Engineer: How does a binder grip a helical surface where small hydrophobic side chains lie among charged and polar ones? The target is a BON domain protein from Rosistilla, possibly just one domain of it, and the binder is a nanobody.

Target sequence: MITETFATQIDNEPLQIRVDSVIRQHPHLRGMGIRPHAEGQNVVLSGTVRSYFIKQMAQEAVRSVPGADRVDNQIEVHW

Starting nanobody: QVKLQQSGGGLVQPGGSLRLSCAASESIIGIYSNGWYRQAPGNQRELVATIFASGIALYADSVKGRFTISRDNAKNTVYLQMNNLEPGDTAVYYCNLLRGISHINLQSYWGQGTQVTVSS

Structure prediction before any mutation:
Amino acid sequence: MITETFATQIDNEPLQIRVDSVIRQHPHLRGMGIRPHAEGQNVVLSGTVRSYFIKQMAQEAVRSVPGADRVDNQIEVHW
Amino acid sequence: QVKLQQSGGGLVQPGGSLRLSCAASESIIGIYSNGWYRQAPGNQRELVATIFASGIALYADSVKGRFTISRDNAKNTVYLQMNNLEPGDTAVYYCNLLRGISHINLQSYWGQGTQVTVSS
């Protein structure tokens, strides 16, 4: 009988799911068209925003996610 | 449930300084971020400053160079030092804690608000 139906630990979700959730739920990033892409422990951020403030906030918010060791911020700032 | 208790507001003349405090009822170590927002009458609440778990701080352009956010983890308290205050800084200031309650969910907690009035 297989008893391991779920990893019940909060931190077991893939990094992609976790960074997606942060971007979707963050009060200043949601709806901004920011697209995170995780491979291993690296996250690439892409999209277009209207300020360097939002670009930097996206980077620091994702860096706060456990397992995001490197963030490559490719977000473009377009006035 | 995290409770945030604010203090330190008041009336000040232009060019003056105030320090706001926000004490959390639980440890703030490992939280996602702390922020300060402000809301003037008739306006939307706006982000003024935020400090992330890493210690990196970001500021709105309108306060950059004048305001400094900081954190004392031992006291579970975040501060906003506001220098060279201007009448346009008059607002109710709210502290915010953004906390992960799971690795895919965030929860926002708010303080009760503190009035800051800058008036000659």

Analyst: It must cover the greasy spots without stranding polar groups away from water. The structures and binding effects here, however plausible, are predictions rather than measurements. Numbering is sequential along each chain, with no antibody scheme. Each variant is built on and compared with the incumbent, the best design so far.

Engineer: True or false: with Y59P in CDR2, the nanobody binds less well than the incumbent.

Analyst: False; predicted binding is about the same. Tyrosine and proline both merely graze target F53, so there seems little to lose. The incumbent stays.

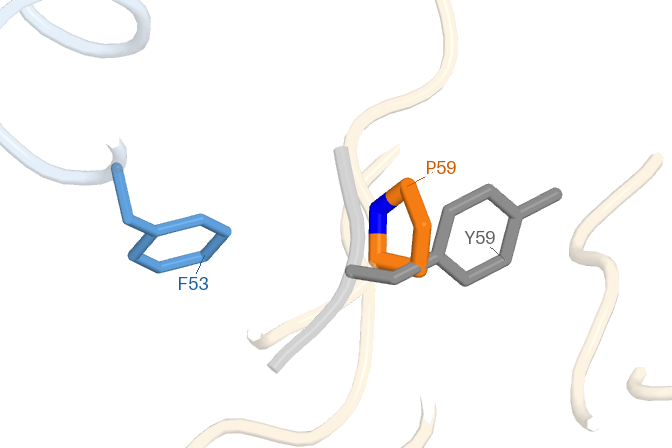
Y59P beside target F53, with the old side chain gray, the new one orange and the target's residues blue. Only one of the repeated predictions is pictured each time, with dashes for its possible hydrogen bonds; the discussion ignores those that don't recur across predictions.

Engineer: What's the binding outcome of L58M in CDR2 with L98P in CDR3?

Analyst: A large predicted reduction, so both are dropped. Binder L58 rests against target F53, Q56 and M57, while L98 brushes target H26 and P27. The variant cannot be placed reliably, and neither replacement can be blamed alone.

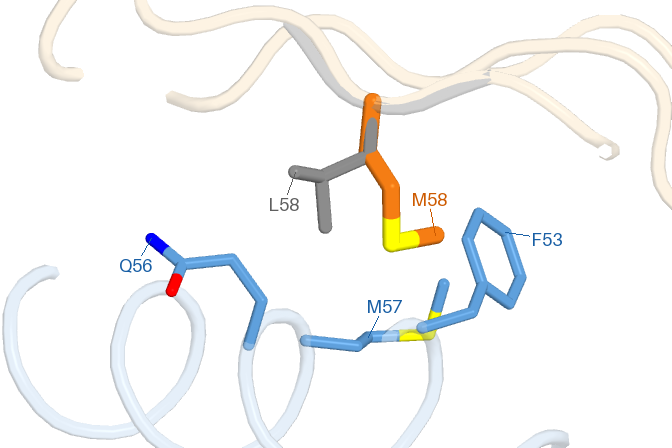
L58M, with the variant laid onto the earlier pose, beside target F53, Q56 and M57.

Engineer: Does F52N with Y59W, both in CDR2, weaken the interaction?

Analyst: Yes, the modelled interaction weakens greatly. Binder F52 lies against target E60 and A61, and the variant has no dependable binding position. Losing that ring is a plausible cause, though the pair doesn't isolate it.

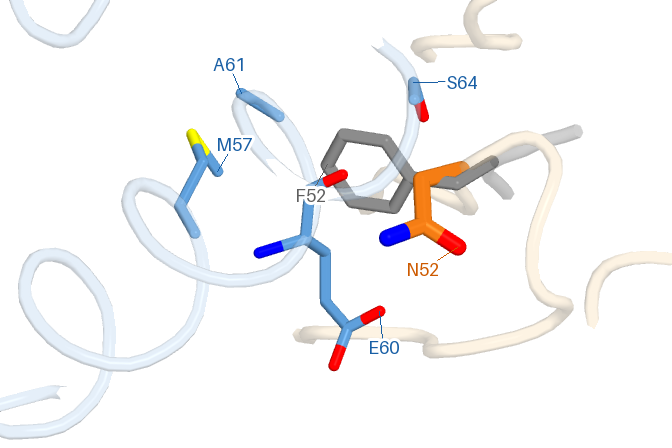
F52N, with the variant laid onto the earlier pose, near target M57, E60, A61 and S64.

Engineer: Predict the consequence of Y32K in CDR1 for target engagement.

Analyst: Expect far weaker engagement. Binder Y32 covers target V22, A61, S64 and V65 and hydrogen-bonds to the A61 backbone. With lysine, no convincing arrangement emerges, perhaps because burying a charge in this mostly nonpolar patch is costly.

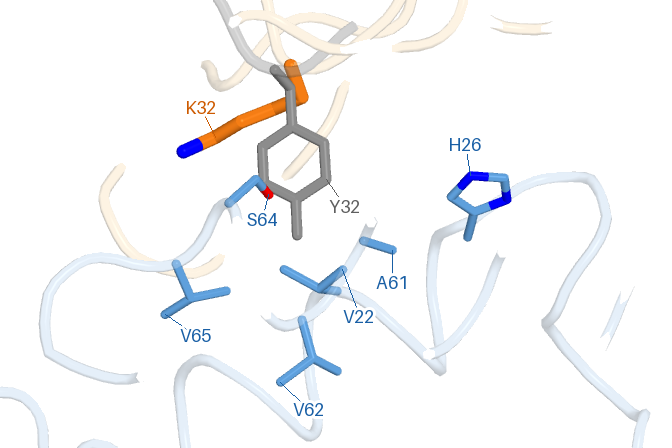
Y32K among target V22, H26, A61, V62, S64 and V65.

Engineer: Is F52Q by itself bad news for binding?

Analyst: Yes, predicted binding suffers badly, and the nanobody's placement becomes uncertain. A flexible, polar amide probably cannot replace the flat face that phenylalanine presents to target E60 and A61.

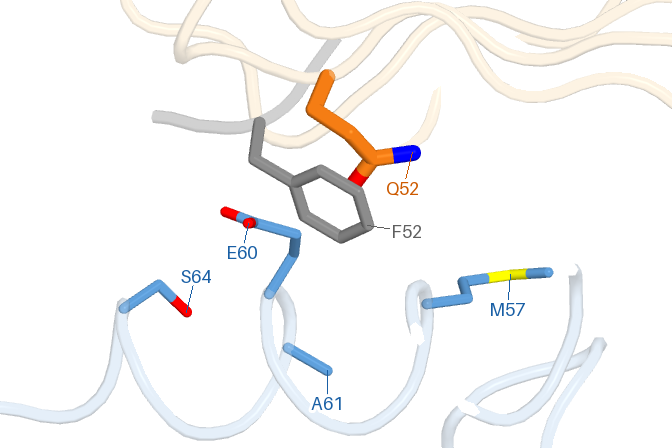
F52Q near target M57, E60, A61 and S64.

Engineer: Could S54R in CDR2 boost binding?

Analyst: No, predicted binding stays level. Serine hardly reaches target E60, whereas arginine forms a salt bridge with it. But arginine also lies against the positive target R63, so attraction and repulsion may cancel. The starting design remains the incumbent.

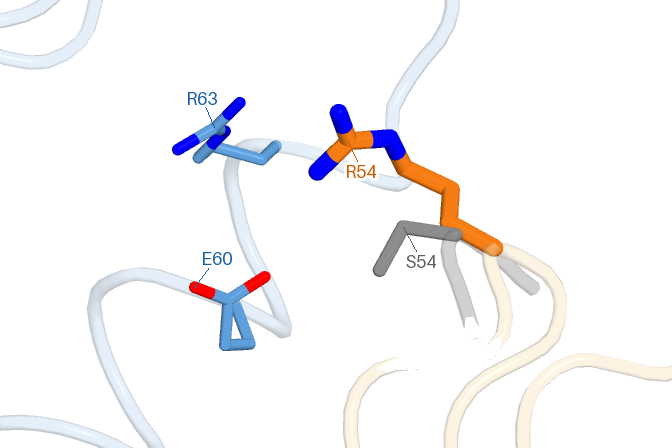
S54R with target E60 and R63.

Engineer: True or false: with Y32V, the nanobody no longer binds as well as the incumbent.

Analyst: False; it is predicted to bind far better. Valine keeps target A61 and S64, giving up V22, V65 and the hydrogen bond. Elsewhere, binder S54 gains a hydrogen bond to target E60, and binder L106 reaches target V22. A compact nonpolar residue may let neighbouring loops settle better. This becomes the incumbent.

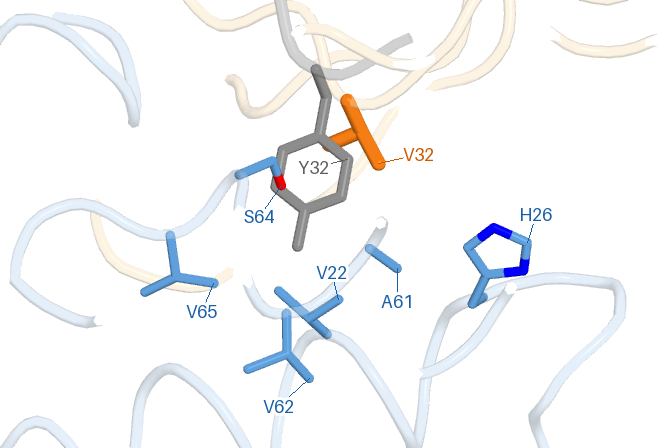
Y32V among target V22, H26, A61, V62, S64 and V65.

Engineer: What's the binding outcome of G100L in CDR3?

Analyst: A predicted improvement, which is carried forward. Glycine only skims target T5 and F6, while leucine sits against target V22. The pose shifts, and binder L106 moves from target V22 to H26. Covering a hydrophobic spot with an aliphatic side chain plausibly helps.

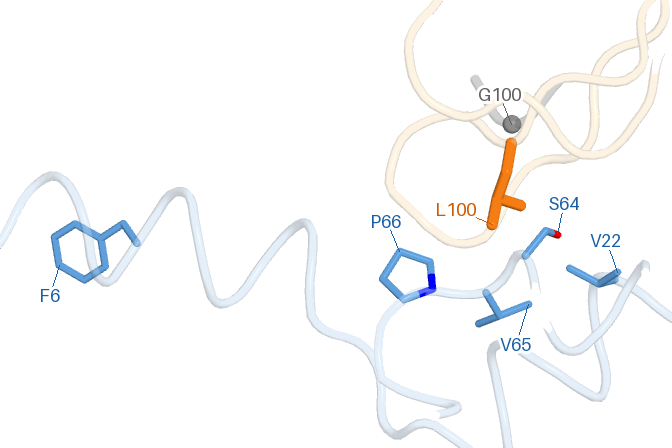
G100L with target F6, V22, S64, V65 and P66.

Engineer: Does I31L in CDR1 with S102T in CDR3 weaken the interaction?

Analyst: No, the computed interaction is essentially unaffected. Binder position 31 grazes target S64 either way, and position 102 has no lasting contact before or after. Neither replacement is kept.

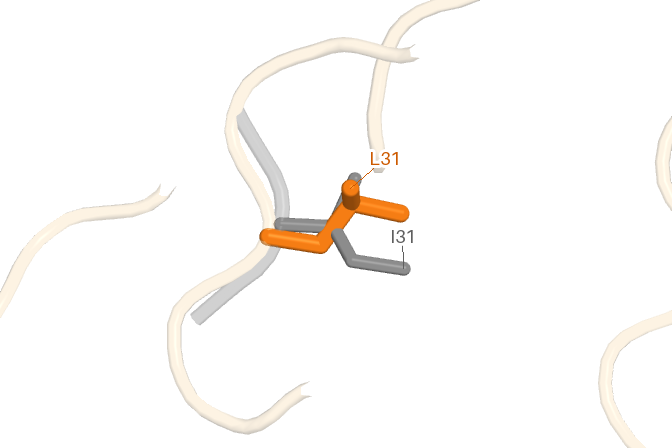
I31L, with no target residue close enough to draw.

Engineer: Predict the consequence of L100I for engagement.

Analyst: Expect no real change. Isoleucine retains target V22 and also reaches V65, without evident benefit. Either aliphatic shape seems to serve, and leucine stays.

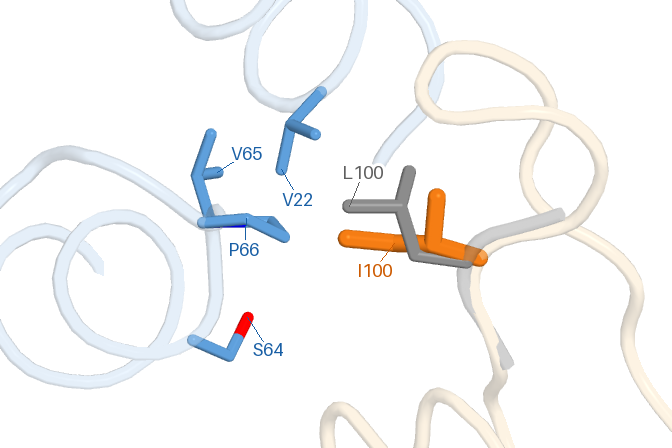
L100I near target V22, S64, V65 and P66.

Engineer: Frankly, is L98P alone bad news for binding?

Analyst: Yes, modelled binding suffers. Binder L98 now rests on target H26 and P27, and proline does too. But the hydrogen bond from binder framework residue Y37 to target H28 disappears, even as binder S33 bonds to target H26 and binder L47 and T50 meet target M57. Proline's constrained backbone may alter how the nanobody sits.

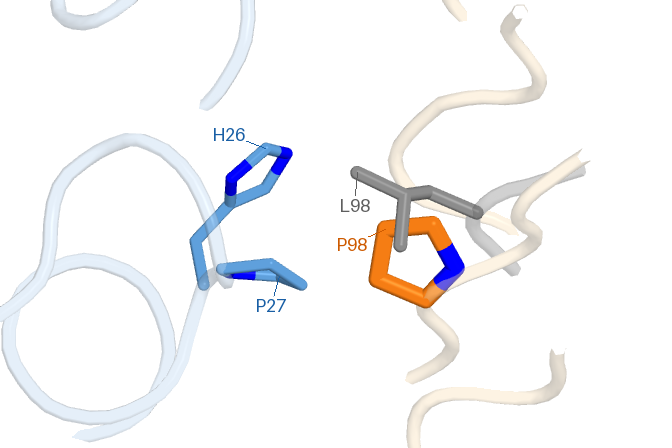
L98P beside target H26 and P27.

Engineer: Could F52L boost binding?

Analyst: No, it sharply reduces predicted binding. Phenylalanine spans target M57 and E60 in the incumbent, while leucine keeps only E60. Binder L58 also loses target M57 and binder H103 loses target R18, although binder I104 gains target R18 and S21. Since glutamine also fares badly, the ring's shape probably matters beyond its hydrophobicity.

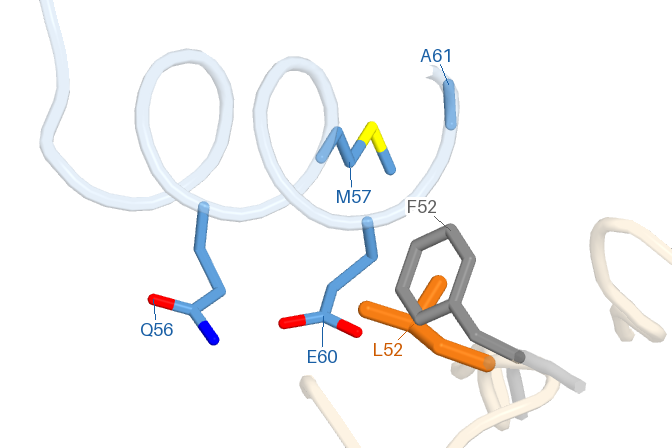
F52L with target Q56, M57, E60 and A61.

Engineer: True or false: with V32I in CDR1 and I56V in CDR2, binding falls short of the incumbent's.

Analyst: False; predicted binding improves, and both replacements are kept. Binder I32 holds target A61 and S64, adds V22 and V65, and makes a backbone hydrogen bond to S64. Binder position 56 touches target E60 either way. Binder A53 and S54 gain backbone hydrogen bonds to target S64, and S54 meets target R63. Isoleucine may fill the patch without tyrosine's bulk, but the credit belongs to the pair.

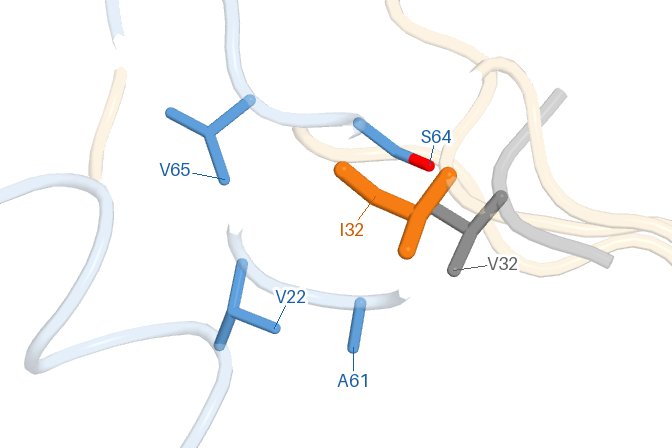
V32I among target V22, A61, S64 and V65.

Engineer: What's the binding outcome of Y59F?

Analyst: No meaningful shift is predicted. With or without its hydroxyl, the ring only brushes target F53. Tyrosine stays.

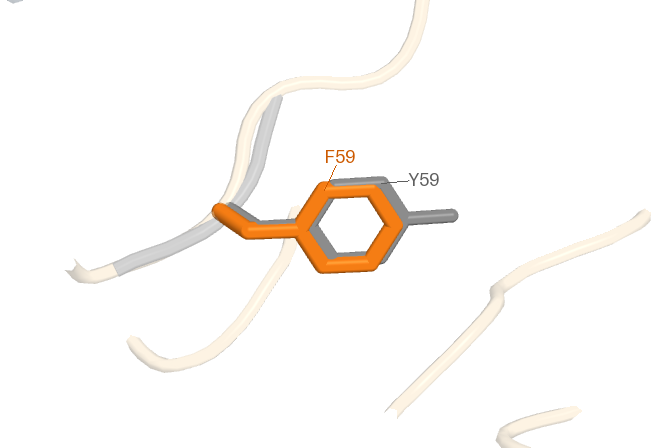
Y59F, with no target residue near enough to show.

Engineer: Does L100Y weaken the interaction?

Analyst: Yes, the modelled interaction weakens. Leucine lies against target R18 and V22, while tyrosine keeps V22 and hydrogen-bonds to the R18 backbone. Despite some new contacts elsewhere, binder I32 loses target A61, binder A53 stops packing against target S64, and binder Y37 loses its hydrogen bond to target H28. The larger ring may push the interface out of register.

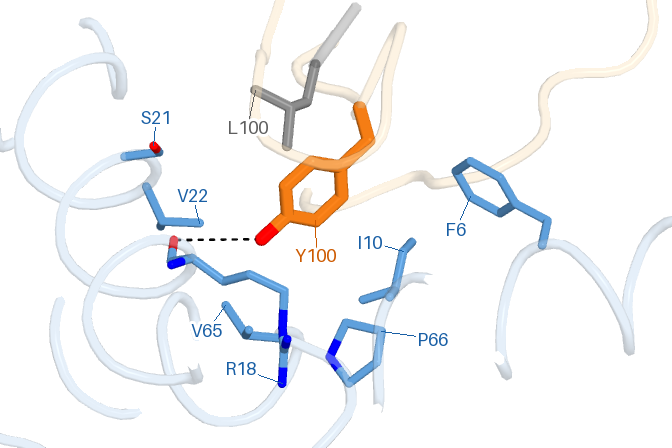
L100Y with nearby target residues including R18, S21, V22 and V65.

Engineer: Predict the consequence of Y59W alone.

Analyst: Expect unchanged engagement, so the incumbent stays. Even tryptophan just skims target F53, as tyrosine does. This points to F52N as the problem in the earlier pair, though that variant has a different background.

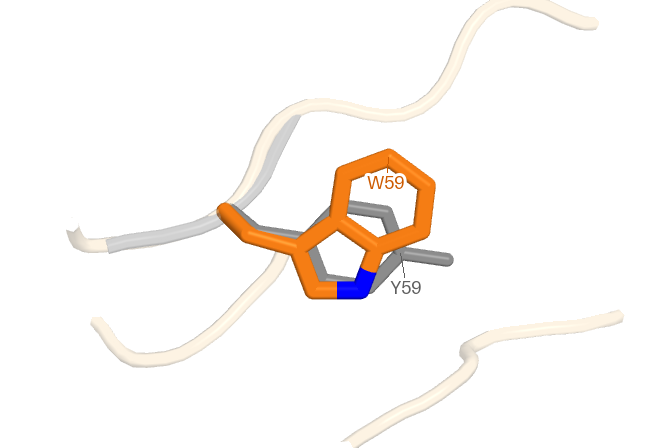
Y59W, with no target residue within drawing range.

Engineer: Is S33M in CDR1 with F52S bad news for binding?

Analyst: Yes, predicted binding drops. Binder position 33 goes from no stable contact to grazing target H26. Serine at 52 touches and hydrogen-bonds to target E60 but abandons M57 and A61. Binder I32 loses target V65, and binder S54 trades its bond to target E60 and packing against R63 for a hydrogen bond to R63. Ring loss fits the other results, though S33M may contribute.

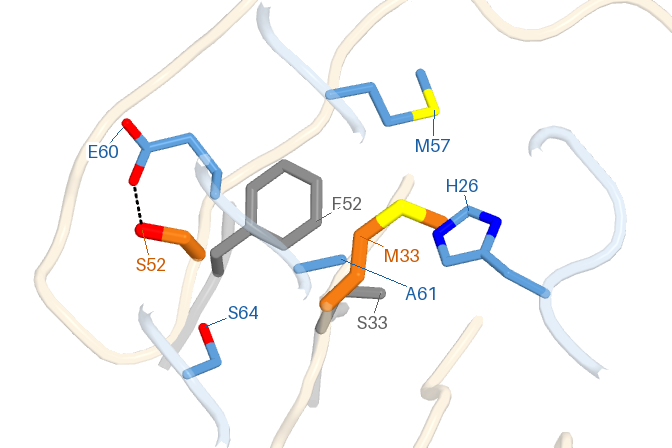
F52S and S33M with target H26, M57, E60, A61 and S64.

Engineer: Could I104L in CDR3 boost binding?

Analyst: No, computed binding stays level, and isoleucine remains. Leucine preserves the backbone hydrogen bond to target Q25 and adds one to target S21. These contacts use the main chain, which may explain why the side-chain swap matters little.

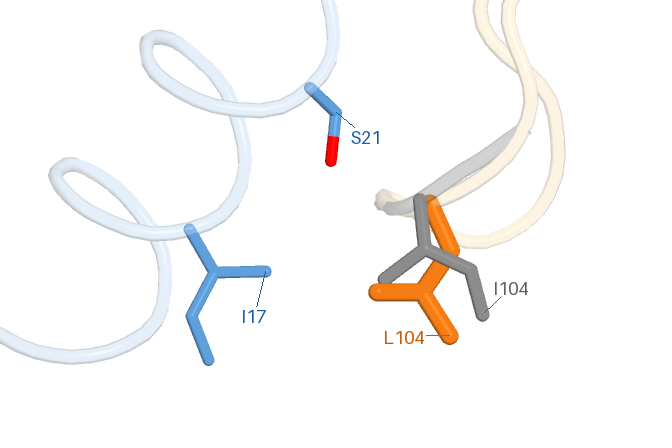
I104L near target I17 and S21.

Engineer: Which design is best overall?

Analyst: The one carrying Y32I, I56V and G100L. It is predicted to bind far better than the start, with a confidently modelled interface.

Final nanobody: QVKLQQSGGGLVQPGGSLRLSCAASESIIGIISNGWYRQAPGNQRELVATIFASGVALYADSVKGRFTISRDNAKNTVYLQMNNLEPGDTAVYYCNLLRLISHINLQSYWGQGTQVTVSS

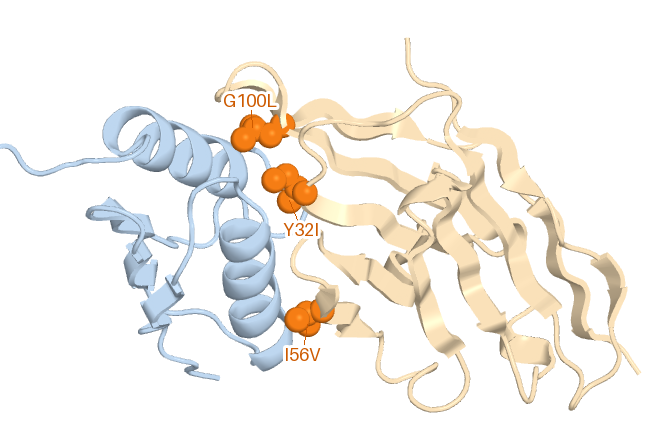
The final complex, with the target pale blue, the binder pale orange and the side chains changed by Y32I, I56V and G100L as orange spheres.

Engineer: So what does this target want from a binder?

Analyst: The predictions favor branched aliphatic side chains over the target patch around V22, A61 and V65: isoleucine or valine at binder position 32, and leucine or isoleucine at 100. They favor phenylalanine at 52, across target M57, E60 and A61. The best model also keeps binder L58 against target F53, Q56 and M57, and binder L98 against target H26 and P27. Hydrogen bonds link binder Y37 to target H28, the CDR1 and CDR2 backbones to target S64, and the CDR3 backbone to target S21 and Q25.

The replacements tried at binder positions 31, 54, 59, 102 and 104 bring no predicted gain. The predictions argue against lysine or tyrosine at 32, tyrosine at 100, proline at 98, and giving up the ring at 52.